# Shaping a minibinder for a bacterial macro domain-containing protein

The target is a bacterial macro domain-containing protein.

Target sequence: MIREVEGDILLSGAQVIAHGIAPQDHFDSGLALALRERWPSMVRDYRHAAHARAPEPGGIWVWAGVDEQGKTQCIVNLITQGMLHSGRSAKPGKASLEDVGHALRELARYVRSEGVSSLALPCVATGVGGLDWSEVKPLVVRHLGDLEIPVILYEVYRKGVAAEEKLA

Starting binder sequence: SDEEILKFIAKIRELFAKVTNPKFAKLKAAFEAYAKKIEAKEDAAPQFFELSFQAYELKDDPDIKHTEEDRELLDVLMRFFRYIYYEN

In silico complex, binder last:
């Protein structure tokens, strides 16, 4: 069941937080930067995993670790973007609806197979990824809407504001 | 711009001349491979990935002590990466 909220997803009480990234993302802007600041070991682990073999768009990369207080957090990184090559560098490029849909399907599969009790995600792929939320939200509803757990959709980011999630 | 990128490369090369820490050898090699591609006006994206990987490894490793010269080099490299992503 999808619940739409406003607030800071980094303050979510959900068991799993999902968000969108690129295959060789350094987490340098937007929500990715906030995640790097909160869970720097995830970014280091991802850098090593991506250096060995970068995840492909349409996939997911799952990380579990602890914060400074020893509280566990699972984060599912949705590979929603490709890389944009400029000849002098490569950086996260635009997202595609196909990759977003595939990654959301993999997220739903992960939720079911691991018995996840609650999930939070933002308006994936709409910031740096450049997609319109009107195109992405139907995919979120399609792939996550029939999950029998709380799915907390952060439609409006409000830094530092804890949302009312009503988790059981 | 190309002019600003070449200025960064010249500064980074100057700073590498001051660095004696042997743990920076892979970073120096990655940088020179990258600079060679840039100076030849060839696709440098694969070299950029390796350069940034090596830089973050040295910056983030808690077991590596940095001299003042090491820190200055890494700081300029991080400014260069930001330039590539946001101001170029």
């Amino acid at each position: 069941m999808i619940r739409e909220v406003e607030g800071d997803i980094l303050l979510s009480g959900a068991q799993v937080i999902a968000h969108g990234i690129a295959p060789q993302d350094h987490f340098d802007s937007g929500l990715a930067l906030a995640l790097r600041e909160r869970w720097p070991s995830m970014v280091r682990d991802y850098r090593h995993a991506a250096h060995a073999r970068a995840p492909e768009p349409g996939g997911i990369w799952v990380w579990a670790g602890v914060d400074e207080q020893g509280k566990t957090q699972c984060i599912v990184n949705l590979i929603t973007q490709g890389m944009l090559h400029s000849g002098r560098s490569a950086k996260p490029g635009k997202a595609s609806l196909e990759d977003v849909g595939h990654a959301l399907r993999e997220l739903a599969r992960y939720v079911r197979s691991e018995g996840v009790s609650s999930l939070a995600l933002p308006c994936v792929a709409t910031g740096v990824g450049g997609l319109d939320w009107s195109e992405v939200k139907p995919l979120v509803v399609r792939h996550l809407g029939d999950l029998e757990i709380p799915v907390i959709l952060y439609e409006v980011y409000r830094k530092g504001v804890a949302a009312e999630e009503k988790l059981a | 711009s190309d002019e600003e990128i070449l200025k960064f490369i010249a500064k980074i090369r100057e700073l590498f001349a001051k660095v004696t820490n042997p743990k920076f050898a892979k970073l120096k090699a990655a940088f020179e491979a990258y600079a060679k591609k840039i100076e030849a006006k060839e696709d440098a994206a694969p070299q950029f990935f390796e350069l940034s990987f090596q830089a973050y490894e040295l910056k983030d490793d808690p077991d590596i002590k940095h001299t003042e010269e090491d820190r200055e080099l890494l700081d300029v490299l991080m400014r260069f990466f930001r330039y590539i992503y946001y101001e170029n």

All structures and outcomes here come from computer prediction, and none is measured in the lab.

## Step 1

Q: What happens when E50L and D60N remove two acids from the binder's helix 3?

A: The pair is computed to be strongly unfavorable, so the starting binder remains the working design. Binder Glu50 hydrogen-bonds to target His51, while Asp60 forms a salt bridge with target Arg47. The variant cannot be placed reliably, so blaming the loss of these bonds is only an inference.

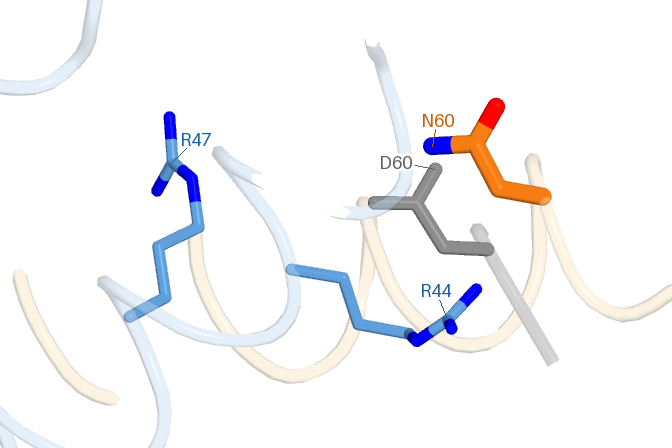
D60N beside target Arg44 and Arg47, with the old side chain gray, the new one orange and target residues blue. Only one of the repeated predictions is pictured each time, with dashes for its possible hydrogen bonds; the description keeps to bonds found in a majority of the models.

## Step 2

Q: How do I38Q in helix 2 and Y85L in helix 4 fare?

A: They are computed to be roughly neutral and are not kept. Binder Ile38 rests against target Arg88, which glutamine only grazes. Leu85 keeps the tyrosine's contact with target Lys91 and adds target His26, so a small loss and gain may cancel.

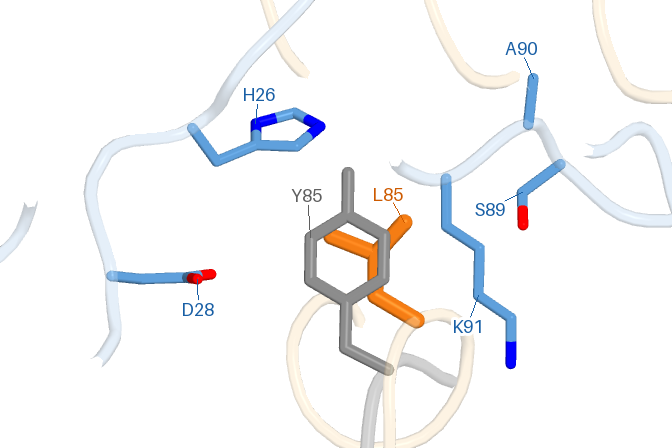
Y85L near target His26, Ala90 and Lys91.

## Step 3

Q: What about A44N and F53T, both in helix 3?

A: The result is computed to be highly unfavorable and is dropped. Binder Ala44 makes a backbone hydrogen bond with target Gly87, and Phe53 lies against target Arg47, His48 and His51. No dependable complex emerges for the variant. Threonine is probably too small to replace the ring, though A44N may also contribute.

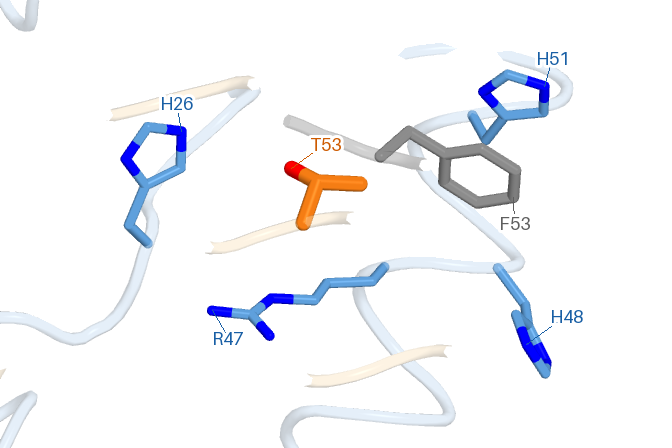
F53T with target Arg47, His48 and His51.

## Step 4

Q: Suppose helix 3 takes S52N and D60W?

A: This is computed to be unfavorable, and the working design stands. Binder Ser52 hydrogen-bonds to target His26, whereas asparagine merely brushes it. Trp60 lies against target His26, Arg36 and Arg47 but gives up the aspartate's salt bridge, and binder Tyr56 loses contact with target Arg47. Added bulk seems a poor substitute for these polar bonds.

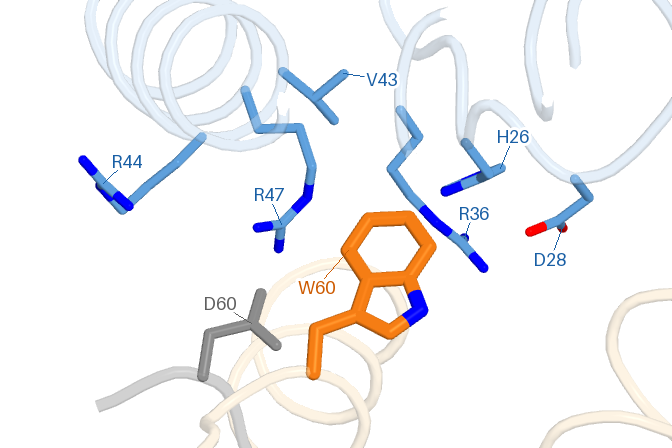
D60W among target His26, Arg36, Arg44 and Arg47.

## Step 5

Q: What follows from F53Y in helix 3 and N88D at the binder's C-terminus?

A: The changes are computed to be favorable, and both enter the working design. Binder Tyr53 keeps the ring contacts with target Arg47, His48 and His51. Where binder Asn88 hardly reaches target Arg88, aspartate forms a salt bridge with it, plus a backbone hydrogen bond to target Lys91. The new charge pair is a plausible cause, although neither change is tested alone.

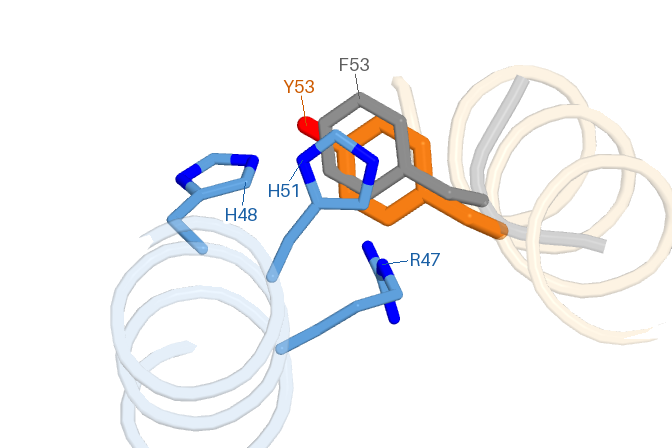
F53Y against target Arg47, His48 and His51.

## Step 6

Q: How does helix 3 respond to F48L and S52R?

A: The computed effect is about neutral, and neither is adopted. Binder Leu48 still meets target Ser89 but no longer Ala90. Binder Arg52 touches target His26 without serine's hydrogen bond, and brings a positive charge near target Arg36. Gains elsewhere, including a hydrogen bond from binder Tyr86 to target Asp28, may compensate.

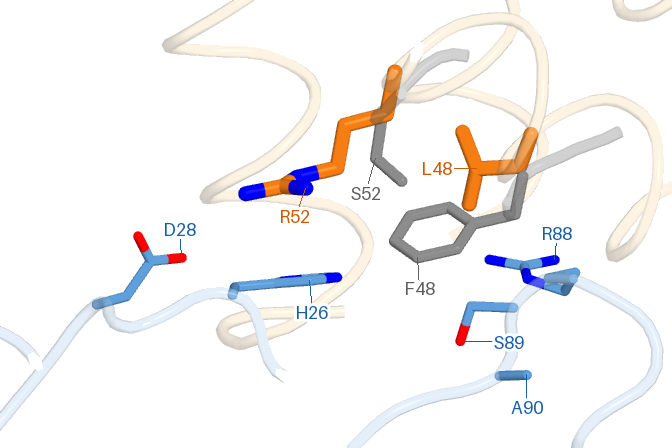
F48L and S52R near target His26, Ser89 and Ala90.

## Step 7

Q: What if Y53R in helix 3 and Y86K in helix 4 trade rings for positive charges?

A: The trade is computed to be very unfavorable and is discarded. Of the tyrosine's three target partners, binder Arg53 retains only His51. Binder Tyr86 touches target Ser29 and Val128, whereas lysine finds no lasting partner. Lost packing is a likely cost, and an arginine-rich surface should also repel added positive charge.

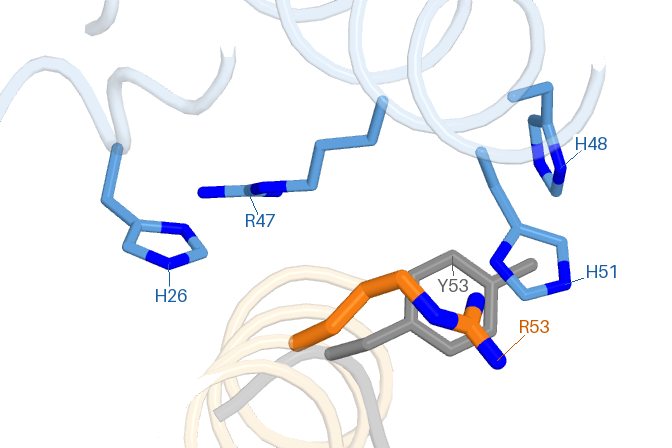
Y53R facing target Arg47, His48 and His51.

## Step 8

Q: Where do Y34H in helix 2 and D43E in the following loop lead?

A: They are computed to be strongly unfavorable and are left behind. Binder Tyr34 hydrogen-bonds to the backbone of target Arg88, while Asp43 only skims target Gly87. The shorter histidine may miss that bond, but the variant's placement is too uncertain to tell.

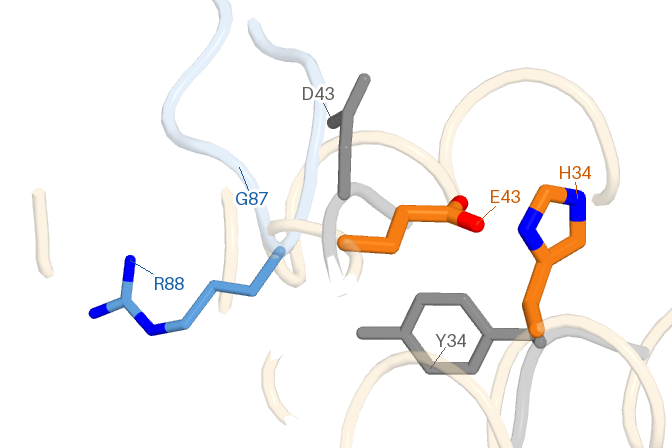
Y34H and D43E laid onto the earlier design's pose, beside target Gly87 and Arg88.

## Step 9

Q: What do A44V and F49Y do in helix 3?

A: Together they are computed to be unfavorable, so neither stays. Binder Val44 still touches target Arg88 but lacks alanine's backbone hydrogen bond to target Gly87. Binder Tyr49 keeps target Gln24 and loses target His51. Branched valine may hinder the close approach of the two backbones, though the added hydroxyl could matter too.

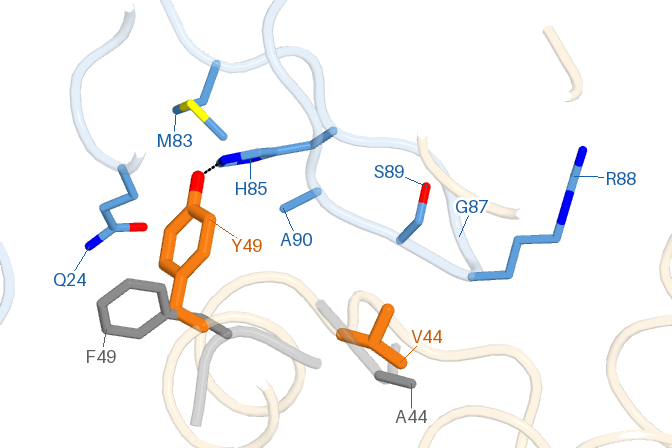
F49Y and A44V with target Gln24, Gly87 and Arg88.

## Step 10

Q: And the helix 3 neighbors F48M and F49I?

A: These are computed to make little difference and are not retained. Binder Met48 keeps target Ser89, while Ile49 meets target Ala90 instead of Gln24 and His51. Both positions appear to tolerate a nonpolar side chain without a ring.

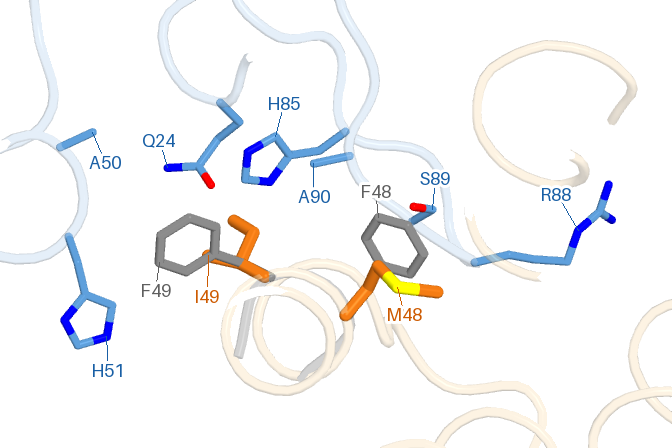
F49I and F48M near target Gln24, His51, Ser89 and Ala90.

## Step 11

Q: What comes of Y53H in helix 3 with D88N at the C-terminus?

A: This variant is computed to be highly unfavorable and is set aside. It has no trustworthy bound arrangement. Asparagine removes the charge that pairs with target Arg88, and histidine offers a smaller, more polar ring to target Arg47, His48 and His51. Since the starting binder tolerates Asn88, suspicion leans toward its new His53.

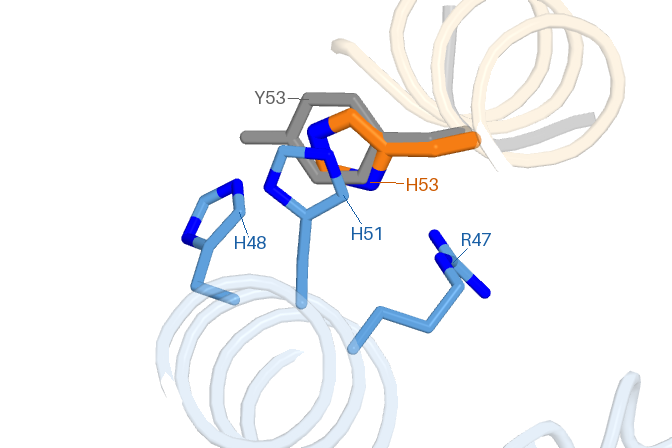
Y53H beside target Arg47, His48 and His51.

## Step 12

Q: How do I5V in helix 1 and K59E in helix 3 turn out?

A: They are computed to be favorable, and both carry forward. Binder Val5 touches target Arg88 just as isoleucine does. Binder Lys59 has no stable partner, and glutamate only grazes target Arg36. The contacts explain little, though reversing the charge may suit the nearby arginines.

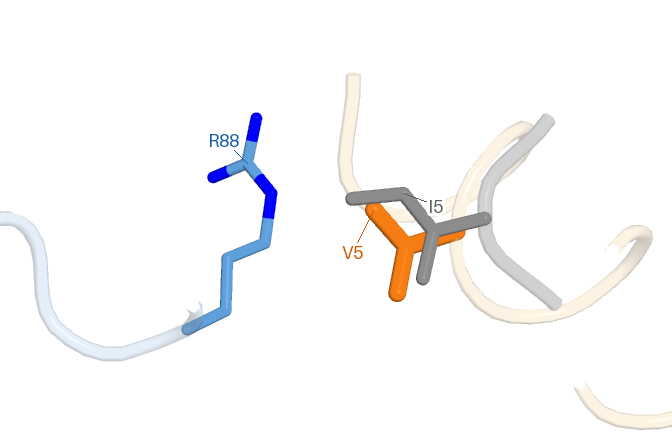
I5V next to target Arg88.

## Step 13

Q: What is the effect of K37A in helix 2 with F49V in helix 3?

A: The combination is computed to be favorable and joins the working design. Binder position 37 makes no lasting contact before or after. Phe49 here touches target Gln24, Met83, His85 and Ala90; valine keeps only Gln24, while binder Ala45 gains target His85. The contacts give no clear explanation, but a closer fit or one less positive charge could help.

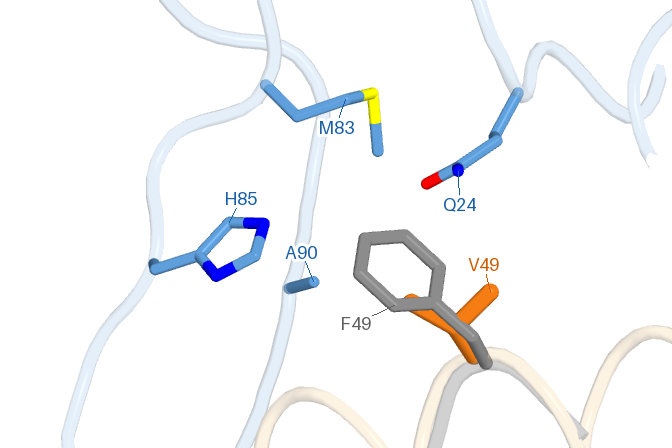
F49V among target Gln24, Met83, His85 and Ala90.

## Step 14

Q: Suppose S52L and E57Y go into helix 3?

A: The outcome is computed to be very unfavorable, leaving the working design unchanged. Leucine cannot supply serine's hydrogen bond to target His26. Binder Glu57 forms a salt bridge with target Arg47 and a hydrogen bond with target His48, and tyrosine lacks its charge. With no reliable model of the complex, these remain likely explanations only.

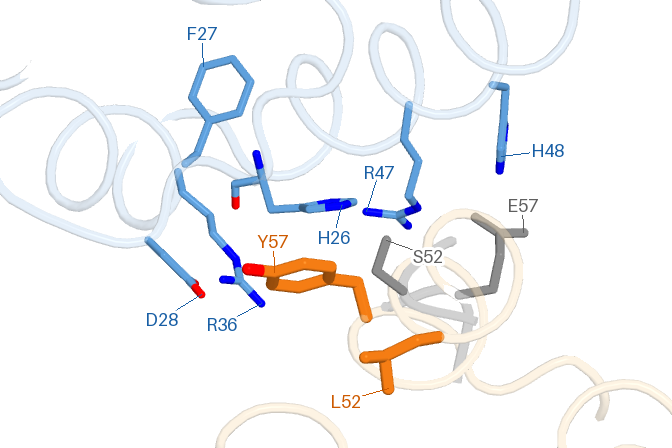
E57Y and S52L laid onto the earlier design's pose, near target His26, Arg47 and His48.

## Step 15

Q: What about Y53E and E57D, one turn apart in helix 3?

A: The pair is computed to be strongly unfavorable and is rejected. Binder Glu53 scarcely reaches target His51 and loses the ring's other contacts. Asp57 preserves the salt bridge to target Arg47 but lets go of target His48. Binder Glu50 and Ser52 also lose their hydrogen bonds. Negative charge apparently cannot replace shape and reach.

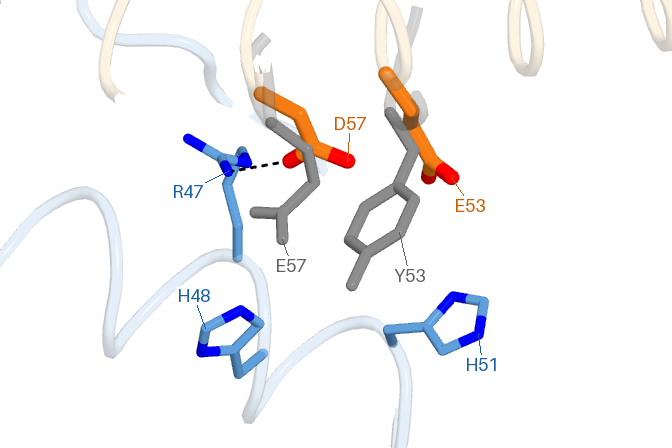
Y53E and E57D with target Arg47, His48 and His51.

## Step 16

Q: How do V49L in helix 3 and Y85Q in helix 4 compare with the working design?

A: They are computed to be essentially neutral and are not taken up. Binder Leu49 adds target Ala90 to its contact with Gln24. Binder Tyr85 lies against target His26, Lys91 and Pro92; glutamine stays against Lys91 and makes backbone-mediated hydrogen bonds with it and Ala90. Meanwhile binder Val5 and Ala44 lose target Arg88, perhaps offsetting those gains.

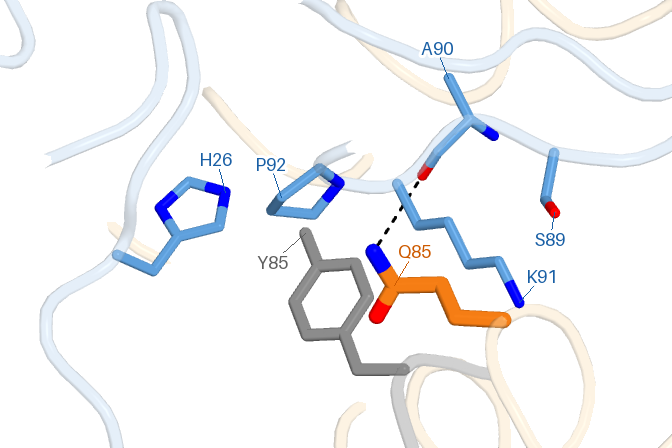
Y85Q near target His26, Ala90, Lys91 and Pro92.

## Step 17

Q: What happens with D43E in the loop and P46E early in helix 3?

A: The changes are computed to be unfavorable and are not kept. Binder residue 43 only brushes target Ser86 and Gly87 in either form, and residue 46 has no steady partner. Further along, binder Ser52 switches its hydrogen bond from target His26 to Gln24, and Tyr53 loses target Arg47. The helix may sit differently, but the cause is unclear.

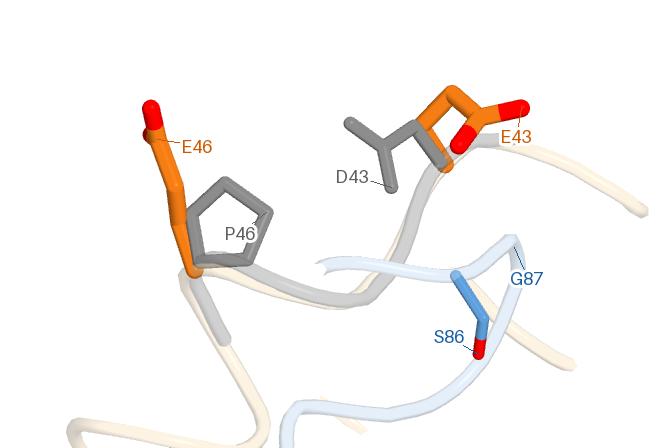
D43E and P46E with target Ser86 and Gly87.

## What this target wants

The best design comes from step 13 and carries I5V, K37A, F49V, F53Y, K59E and N88D. It is computed to be far more favorable than the start, with a confidently predicted interface.

Final binder sequence: SDEEVLKFIAKIRELFAKVTNPKFAKLKAAFEAYAKAIEAKEDAAPQFVELSYQAYELEDDPDIKHTEEDRELLDVLMRFFRYIYYED

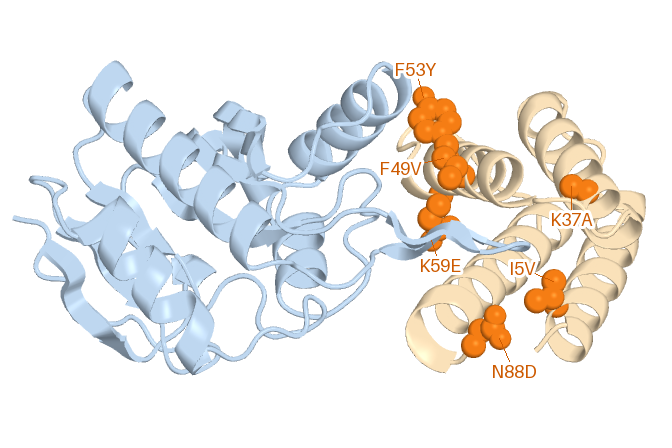
The whole final complex, with the target pale blue, the binder pale orange and side chains that differ from the start as orange spheres.

Because the changes come in pairs, preferences at single positions are inferences. Along binder helix 3, the predictions favor phenylalanine or tyrosine at 53, lying against target Arg47, His48 and His51. They favor acids around it: Glu50 for target His51, Glu57 for target Arg47 and His48, and Asp60 for target Arg36 and Arg47. Binder Ser52 and Tyr56 add hydrogen bonds to target His26 and Asp28, respectively, although Tyr56 is never varied.

A second anchor surrounds target Arg88. Here the favored design offers acids at 2 and 88, nonpolar side chains at 5 and 38, and Tyr34 and a small Ala44 to bond with the target backbone. Binder positions 48, 49 and 85 are more forgiving, with valine, isoleucine and leucine all tolerated at 49.

Overall, the predictions favor a less positive binder, though extra acid is no help in the variants carrying it at 46 or 53. They disfavor small, charged or histidine replacements at 53, larger residues at 44, and removal of the acids that face the target's arginines.